Fitting a helical minibinder to an Immunity MXAN-0049 protein domain

The site on this target, an Immunity MXAN-0049 protein domain-containing protein from a Polyangiaceae bacterium, mixes aromatic and aliphatic side chains with charged groups and exposed backbone. A binder must cover the nonpolar surfaces without stranding polar groups that would otherwise bond to water. Here a 74-residue helical minibinder is edited against that surface. All structures are modelled, and every effect on binding is a computational judgement of the predicted interface, not a measurement.

Target sequence: MTAIYGTLNAKGYEIVTCESYDDIRQLADLGGTSRKGDWTPARVERTRPSRRGGNKPADLPQSSFAFIMRRPAVDALQDIIDTHGEVLPLATTDNVELFVFNPRFVIDAFDRERSTYEQIPGTSTLWIRKYVFIESAIRGIDIFRMPIPGAHSLFFSDRFVERVKAAKLKGTDFIKLWSSE

Starting binder sequence: MSKKQVDYIIKQEFSFIVLSLIDLIPKNKKIDISFLDAAEDVLKKYKDKYEKYFGPKAYKRNLSVLKELKEKKK

Co-folded model of the target and the binder:
């Protein structure tokens, strides 16, 4: 059985917000191409998700379009990072060390026949209501991005989720989007 | 669909709104007022969830930009 996950912030943990729209665009455009040679760290801020919520340090603090990691997460997941992409430094307002993951795999694994979605008129952007994936397209892949406007976030295998749990990394909830059954 | 799966879908809709604003702001492109009204309605209706996923600073920024763009379309 294959299962694919998306992410949400975990209750009580910090999130990461970009300082500008240019920073958002820089992170949203990652995928498929190494940036180590020409990367200028995007500027980000660690913030509280709500007035009353906790703000505990996260190993995997949530962001809009990016998968962001502190050093403990990078260290714990280094083998997967090495085979699935790279990490790039971010610039923080308080000098806390943060990295963004740049995925190697950009794969259109979206099953358009079995998924539920609407195409926004005049665009290629999809509003996806139900995710179904093409298992053969992502066999053996733990982290990937789809080249689909409206589905910019990263997707994760159950094997990856188990590695995060085993390493006790905090700050991210993994949400099952689909399973092959 | 679970409550968290619904939250995930809503987060993705917010991401689409943010990207659309990024495309509009630097270019002062001609803007469909119905899109701006819909985007503002979604942001206001789901303010608490928007702030949960993107932070209160991002919410205020996006709402302010939408209001400015609507004023230009008058």
């Amino acid at each position: 059985m294959t299962a694919i996950y998306g992410t949400l912030n975990a209750k009580g943990y910090e999130i990461v917000t970009c300082e500008s729209y240019d920073d958002i665009r820089q992170l949203a455009d990652l995928g498929g191409t190494s940036r180590k040679g020409d990367w200028t760290p995007a500027r980000v801020e660690r913030t509280r998700p709500s007035r009353r919520g906790g703000n505990k340090p996260a190993d995997l603090p949530q962001s809009s379009f990016a998968f962001i990691m502190r050093r403990p997460a990078v260290d714990a997941l280094q083998d997967i990072i090495d085979t699935h992409g790279e990490v790039l430094p971010l610039a923080t307002t308080d000098n806390v060390e943060l990295f963004v993951f740049n995925p190697r795999f950009v794969i259109d694994a979206f099953d358009r026949e079995r998924s539920t979605y609407e195409q926004i008129p005049g665009t290629s952007t999809l509003w996806i209501r139900k995710y179904v994936f093409i298992e053969s397209a992502i066999r053996g892949i733990d982290i990937f991005r789809m080249p689909i406007p409206g589905a910019h976030s990263l997707f994760f295998s159950d094997r990856f989720v188990e590695r995060v749990k085993a390493a006790k990394l905090k700050g991210t909830d993994f949400i099952k989007l689909w399973s092959s059954e | 669909m679970s409550k968290k799966q619904v939250d995930y879908i809503i987060k993705q809709e917010f991401s689409f709104i943010v990207l659309s604003l990024i495309d509009l702001i630097p270019k002062n492109k001609k803007i469909d007022i119905s899109f701006l009204d819909a985007a503002e309605d979604v942001l206001k209706k789901y303010k608490d969830k928007y702030e949960k996923y993107f932070g209160p600073k991002a919410y205020k920024r996006n709402l302010s930009v939408l209001k400015e763009l609507k004023e230009k379309k008058k």

The binder's first helix runs from target D173 and I175, past W127 and F65, to the target helix bearing Y21 and R25. Its second helix reaches target L8 and S64, and its third returns to Y21. Every edit is made to the binder, and each variant is compared with the current lead, initially the starting design.

1. With V65→T in the third helix, predicted affinity rises. Valine packs against target Y21, and threonine, similar in shape, keeps that packing while adding a hydrogen bond to the tyrosine. Elsewhere, binder I9 loses touch with target Y131. The new bond may contribute, though it need not be the only way to suit this position. The variant becomes the current lead.

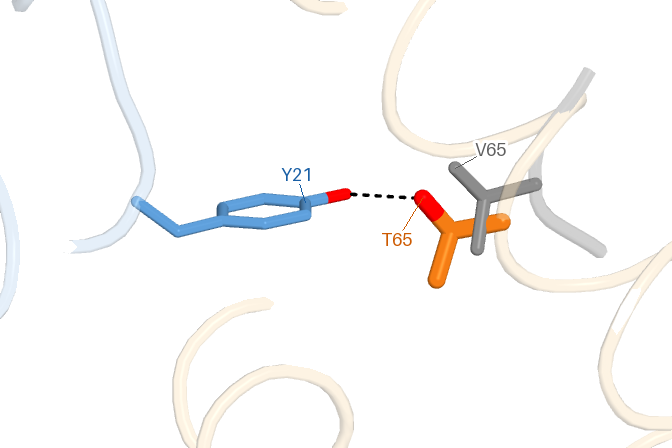
V65→T beside target Y21, with the old side chain in gray, the new one in orange and the target in blue. Dashes in these pictures mark polar contacts in a single prediction; the text goes by what most predictions agree on, which may be fewer bonds.

2. The variant combining I22→A in the first helix with A58→N in the third is superior by the score. Alanine preserves isoleucine's packing on target Y21 and I24, and its backbone bonds to target R25. Asparagine reaches target T17, where A58 had no steady partner. Binder K11 also shifts its backbone partner from target T7 to S63, and binder S15 gains a bond to the target S64 backbone. A smaller residue may let the helix settle differently, but neither edit can be credited alone. Both are kept.

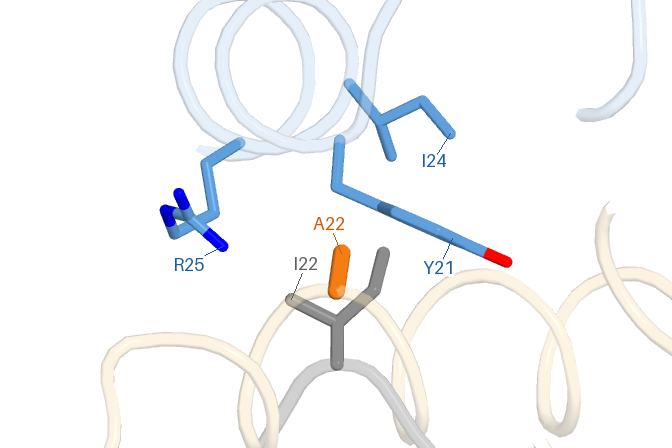
I22→A with target Y21, I24 and R25.

3. Y53→F and F54→L, neighbours in the second helix, together raise predicted affinity. Without the hydroxyl, position 53 still packs on target L8 but leaves N9. Leucine retains the packing of F54 on target S64, while that position's backbone bond to target T17 disappears. Binder K52 recovers a backbone bond to target P49 that lapsed in the previous variant. The pair may seat the helix more comfortably, although their separate contributions are unknown. Both enter the current lead.

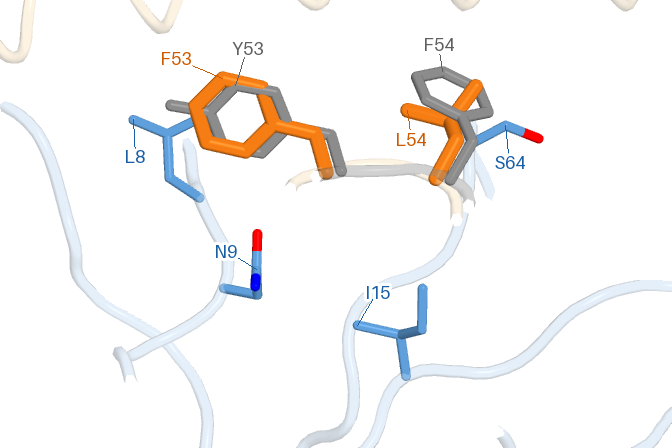
Y53→F and F54→L among target L8, N9, I15 and S64.

4. Predicted affinity falls with L19→K in the first helix. Leucine lies against target F65 and H152, whereas lysine keeps H152 but exchanges F65 for A28. The likely cost is lost aromatic packing, together with a charge that finds no salt bridge. Leucine stays.

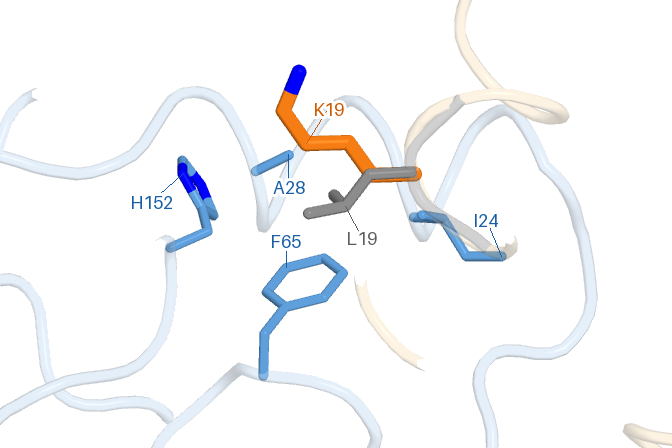
L19→K near target I24, A28, F65 and H152.

5. F53→H, in the second helix, is inferior by the score. Histidine forms a hydrogen bond to target N9 but gives up phenylalanine's packing on L8, and binder Q5 loses its bond to the target K176 backbone. Covering the leucine appears to be worth more than the new polar contact, and F53 is retained.

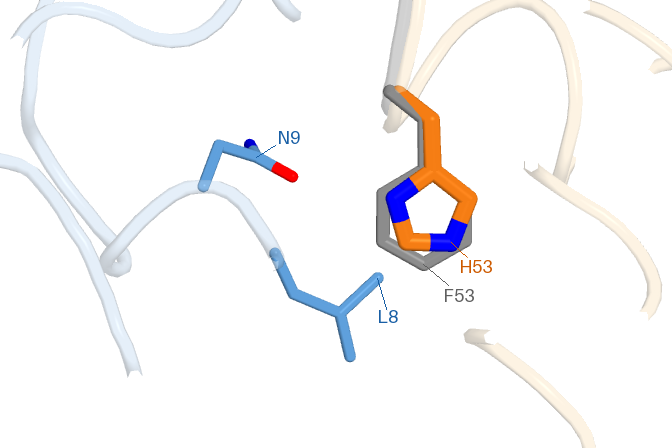
F53→H beside target L8 and N9.

6. P26→V, at the far end of the first helix, yields a variant superior by the score. Proline touches only target R25, while valine packs on Y21, D22 and R25. Binder A22 and D23 now pack on that arginine too, and D23 forms a salt bridge with it. Binder Y8 and F16 lose contact with target L8 and I120, respectively. Removing proline's ring restores a backbone amide and plausibly lets this turn fit the target helix more closely. The edit is carried forward.

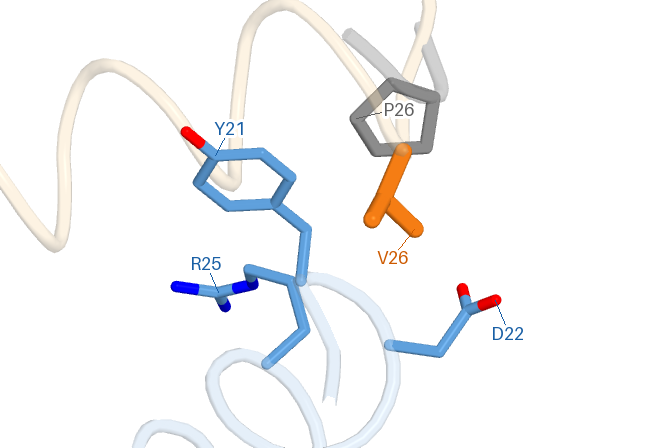
P26→V with target Y21, D22 and R25.

7. Q5→R, early in the first helix, leaves predicted affinity about level. Either side chain bonds to the backbone of target K176, so the added charge seems to offer little. Binder E13 loses its salt bridge to target R129, and F16 its packing on target W127, without an evident net penalty. The current lead keeps glutamine.

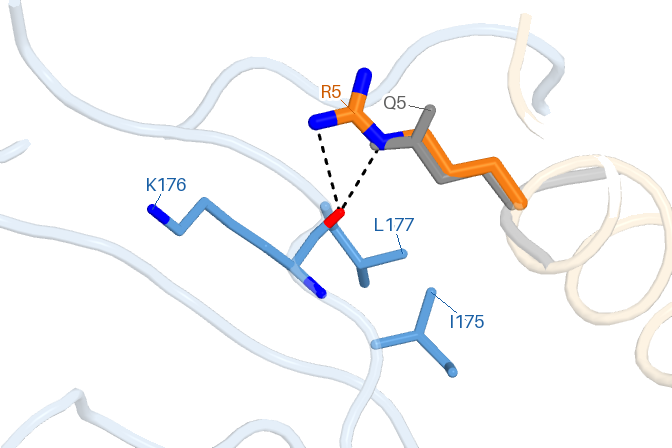
Q5→R alongside target I175, K176 and L177.

8. On making G55→W, in the loop between the second and third helices, predicted affinity falls sharply. Glycine only grazes target I15, R48 and P49, whereas tryptophan packs on I15, T17 and T47. Some contacts appear elsewhere, but hydrogen bonds from binder K52 to target N9 and from binder R61 to the target C18 backbone vanish. The indole may wedge the surfaces apart, or the turn may need backbone angles that favor glycine. The edit is discarded.

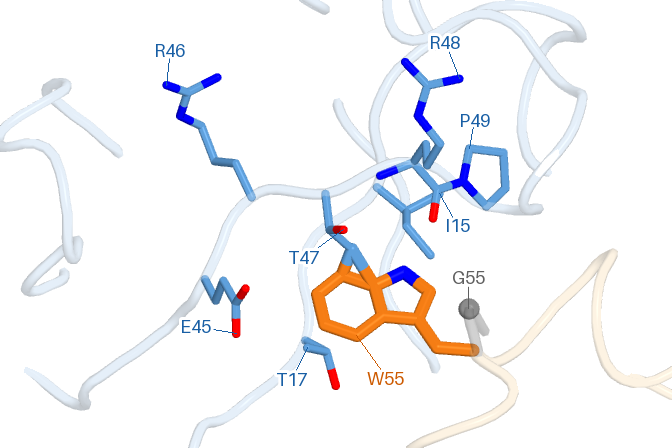
G55→W near target I15, T17 and the stretch from E45 to P49.

9. D23→N, in the first helix, is roughly equivalent by the score. The salt bridge to target R25 becomes a hydrogen bond, and packing on the arginine persists. A neutral polar partner apparently serves as well as a charged one. Aspartate remains in the current lead.

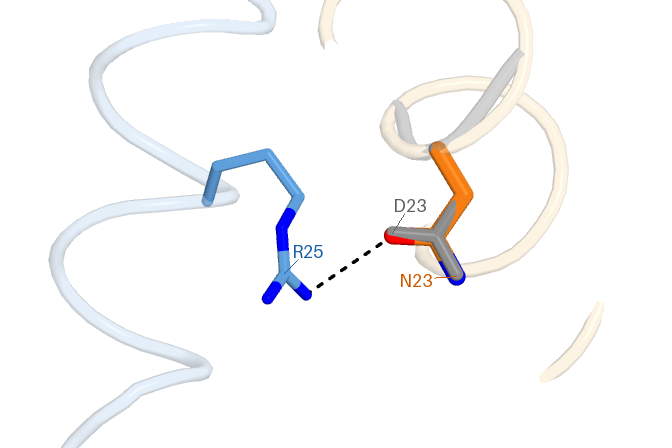
D23→N facing target R25.

10. Shortening the side chain by I25→V, also in the first helix, makes little difference to predicted affinity. Both branched residues pack on target Y21, suggesting that isoleucine's extra carbon is dispensable. The edit is not adopted.

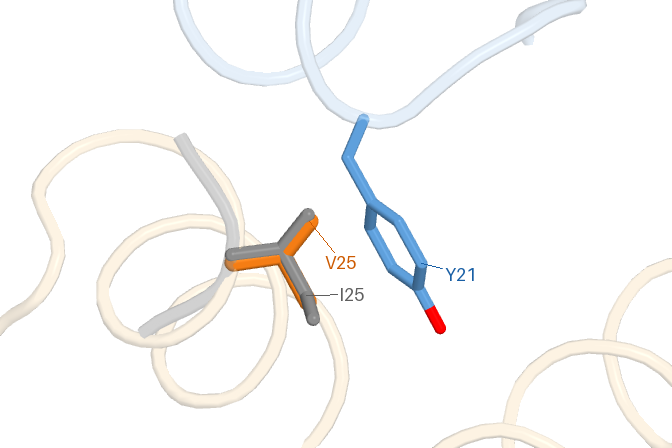
I25→V against target Y21.

11. With P56→E at the start of the third helix, predicted affinity holds steady. Proline skims target R48, P49 and S50, and glutamate skims P49 and R51 without forming a salt bridge. Binder Y8 and F16 gain some packing elsewhere, to no clear benefit. The position seems peripheral, and proline stays.

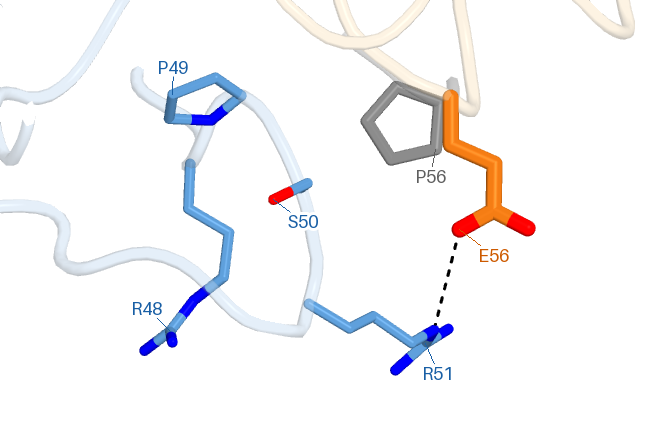
P56→E beside the target loop from R48 to R51.

12. Returning to the third helix, T65→F is inferior by the score. Phenylalanine still packs on target Y21 but cannot form threonine's hydrogen bond, and binder V18 loses contact with target S64. A bulky, rigid ring may fit poorly beside the tyrosine. Threonine is kept.

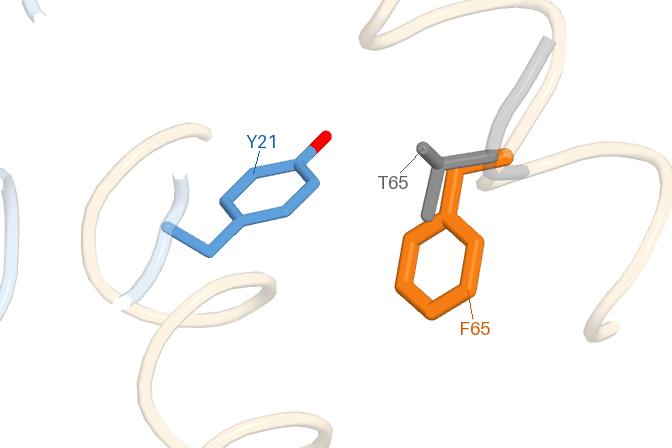
T65→F next to target Y21.

13. The paired first-helix edits E13→R and S20→L leave predicted affinity essentially unchanged. Arginine keeps glutamate's packing on target W127 but forfeits the salt bridge to R129, while neither serine nor leucine at position 20 has a steady partner. Binder Y8 and F35 pick up target L8 and I120, respectively. The salt bridge looks expendable, although compensation within the pair cannot be excluded. Neither edit is retained.

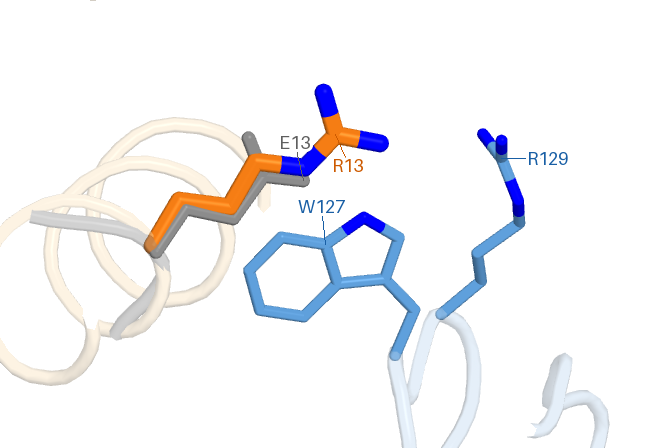
E13→R with target W127 and R129.

14. D7→F, in the first helix, is far inferior by the score. Both residues make only glancing contact with target L8. Elsewhere, gains such as a bond from binder Y8 to target S153 accompany losses such as that from binder K52 to target N9. These contacts do not explain so large a fall, though trading a charge for a ring with little to pack on may be unfavorable. Aspartate stays.

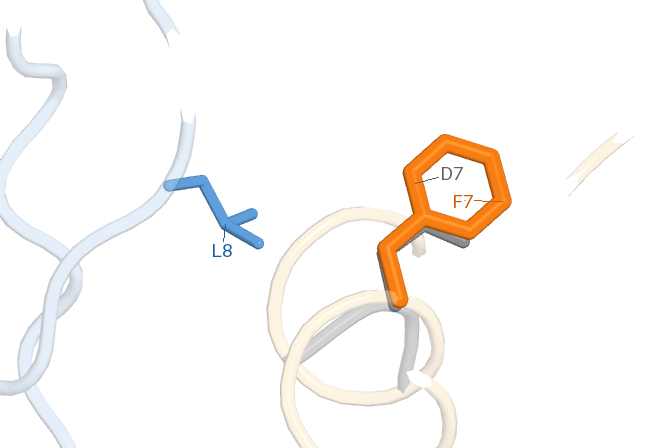
D7→F near target L8.

15. T65→M, in the third helix, is on a par with the current lead by the score. Like phenylalanine, methionine packs on target Y21 without a hydrogen bond, and binder V18 again leaves target S64. Neither loss, then, accounts by itself for the phenylalanine result. A flexible chain may find a fit unavailable to the ring or to valine. Threonine remains.

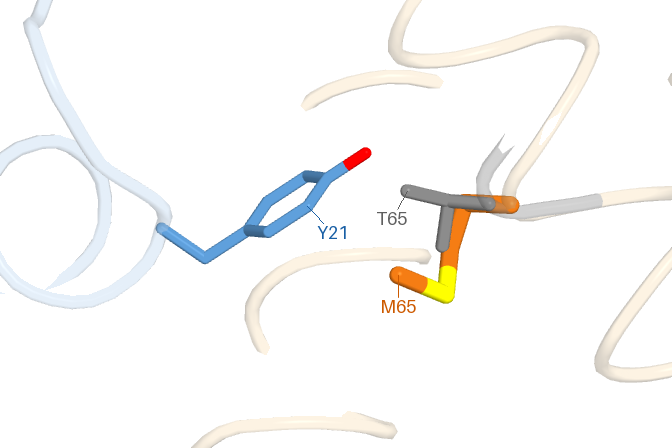
T65→M against target Y21.

16. Predicted affinity scarcely moves with E51→Q in the second helix. Glutamate brushes target P49, S50 and R51, and glutamine only the first two. With no salt bridge to lose, the charge seems to matter little. The current lead is unchanged.

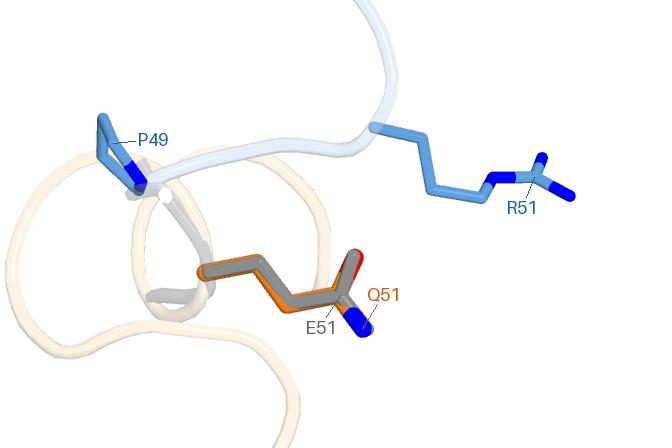
E51→Q near target P49 and R51.

The best design overall is variant 6, which carries I22→A, P26→V, Y53→F, F54→L, A58→N and V65→T. It is far superior to the start by the score, and its interface is predicted with confidence.

Final binder sequence: MSKKQVDYIIKQEFSFIVLSLADLIVKNKKIDISFLDAAEDVLKKYKDKYEKFLGPKNYKRNLSTLKELKEKKK

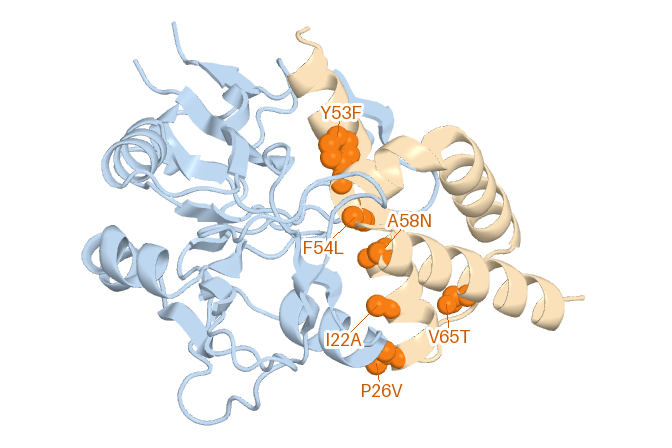
The final complex, with the target in pale blue, the binder in pale orange and the side chains that differ from the start as orange spheres.

The predictions favor a binder that surrounds target Y21. Binder L21, A22, I25, V26 and R61 pack on it, while N62 and T65 supply hydrogen bonds. Valine is preferred to proline at binder position 26, and either isoleucine or valine serves at 25. Position 65 takes threonine or methionine more readily than phenylalanine, and position 23 can meet target R25 with an acid or an amide.

Nonpolar side chains are favored at binder 19, against target F65 and H152, and at 53, against target L8. Binder Y8 and F16 cover target Y131 and W127, and K4 and K57 pair with target D173 and E45, although none of these is tested by an edit. A22 with N58, and F53 with L54, are supported as pairs. The changes to avoid, on these predictions, are lysine at 19, histidine at 53 and, above all, bulky aromatics in place of binder G55 or D7. Changes of charge at binder 5, 51 and 56 offer no computed gain.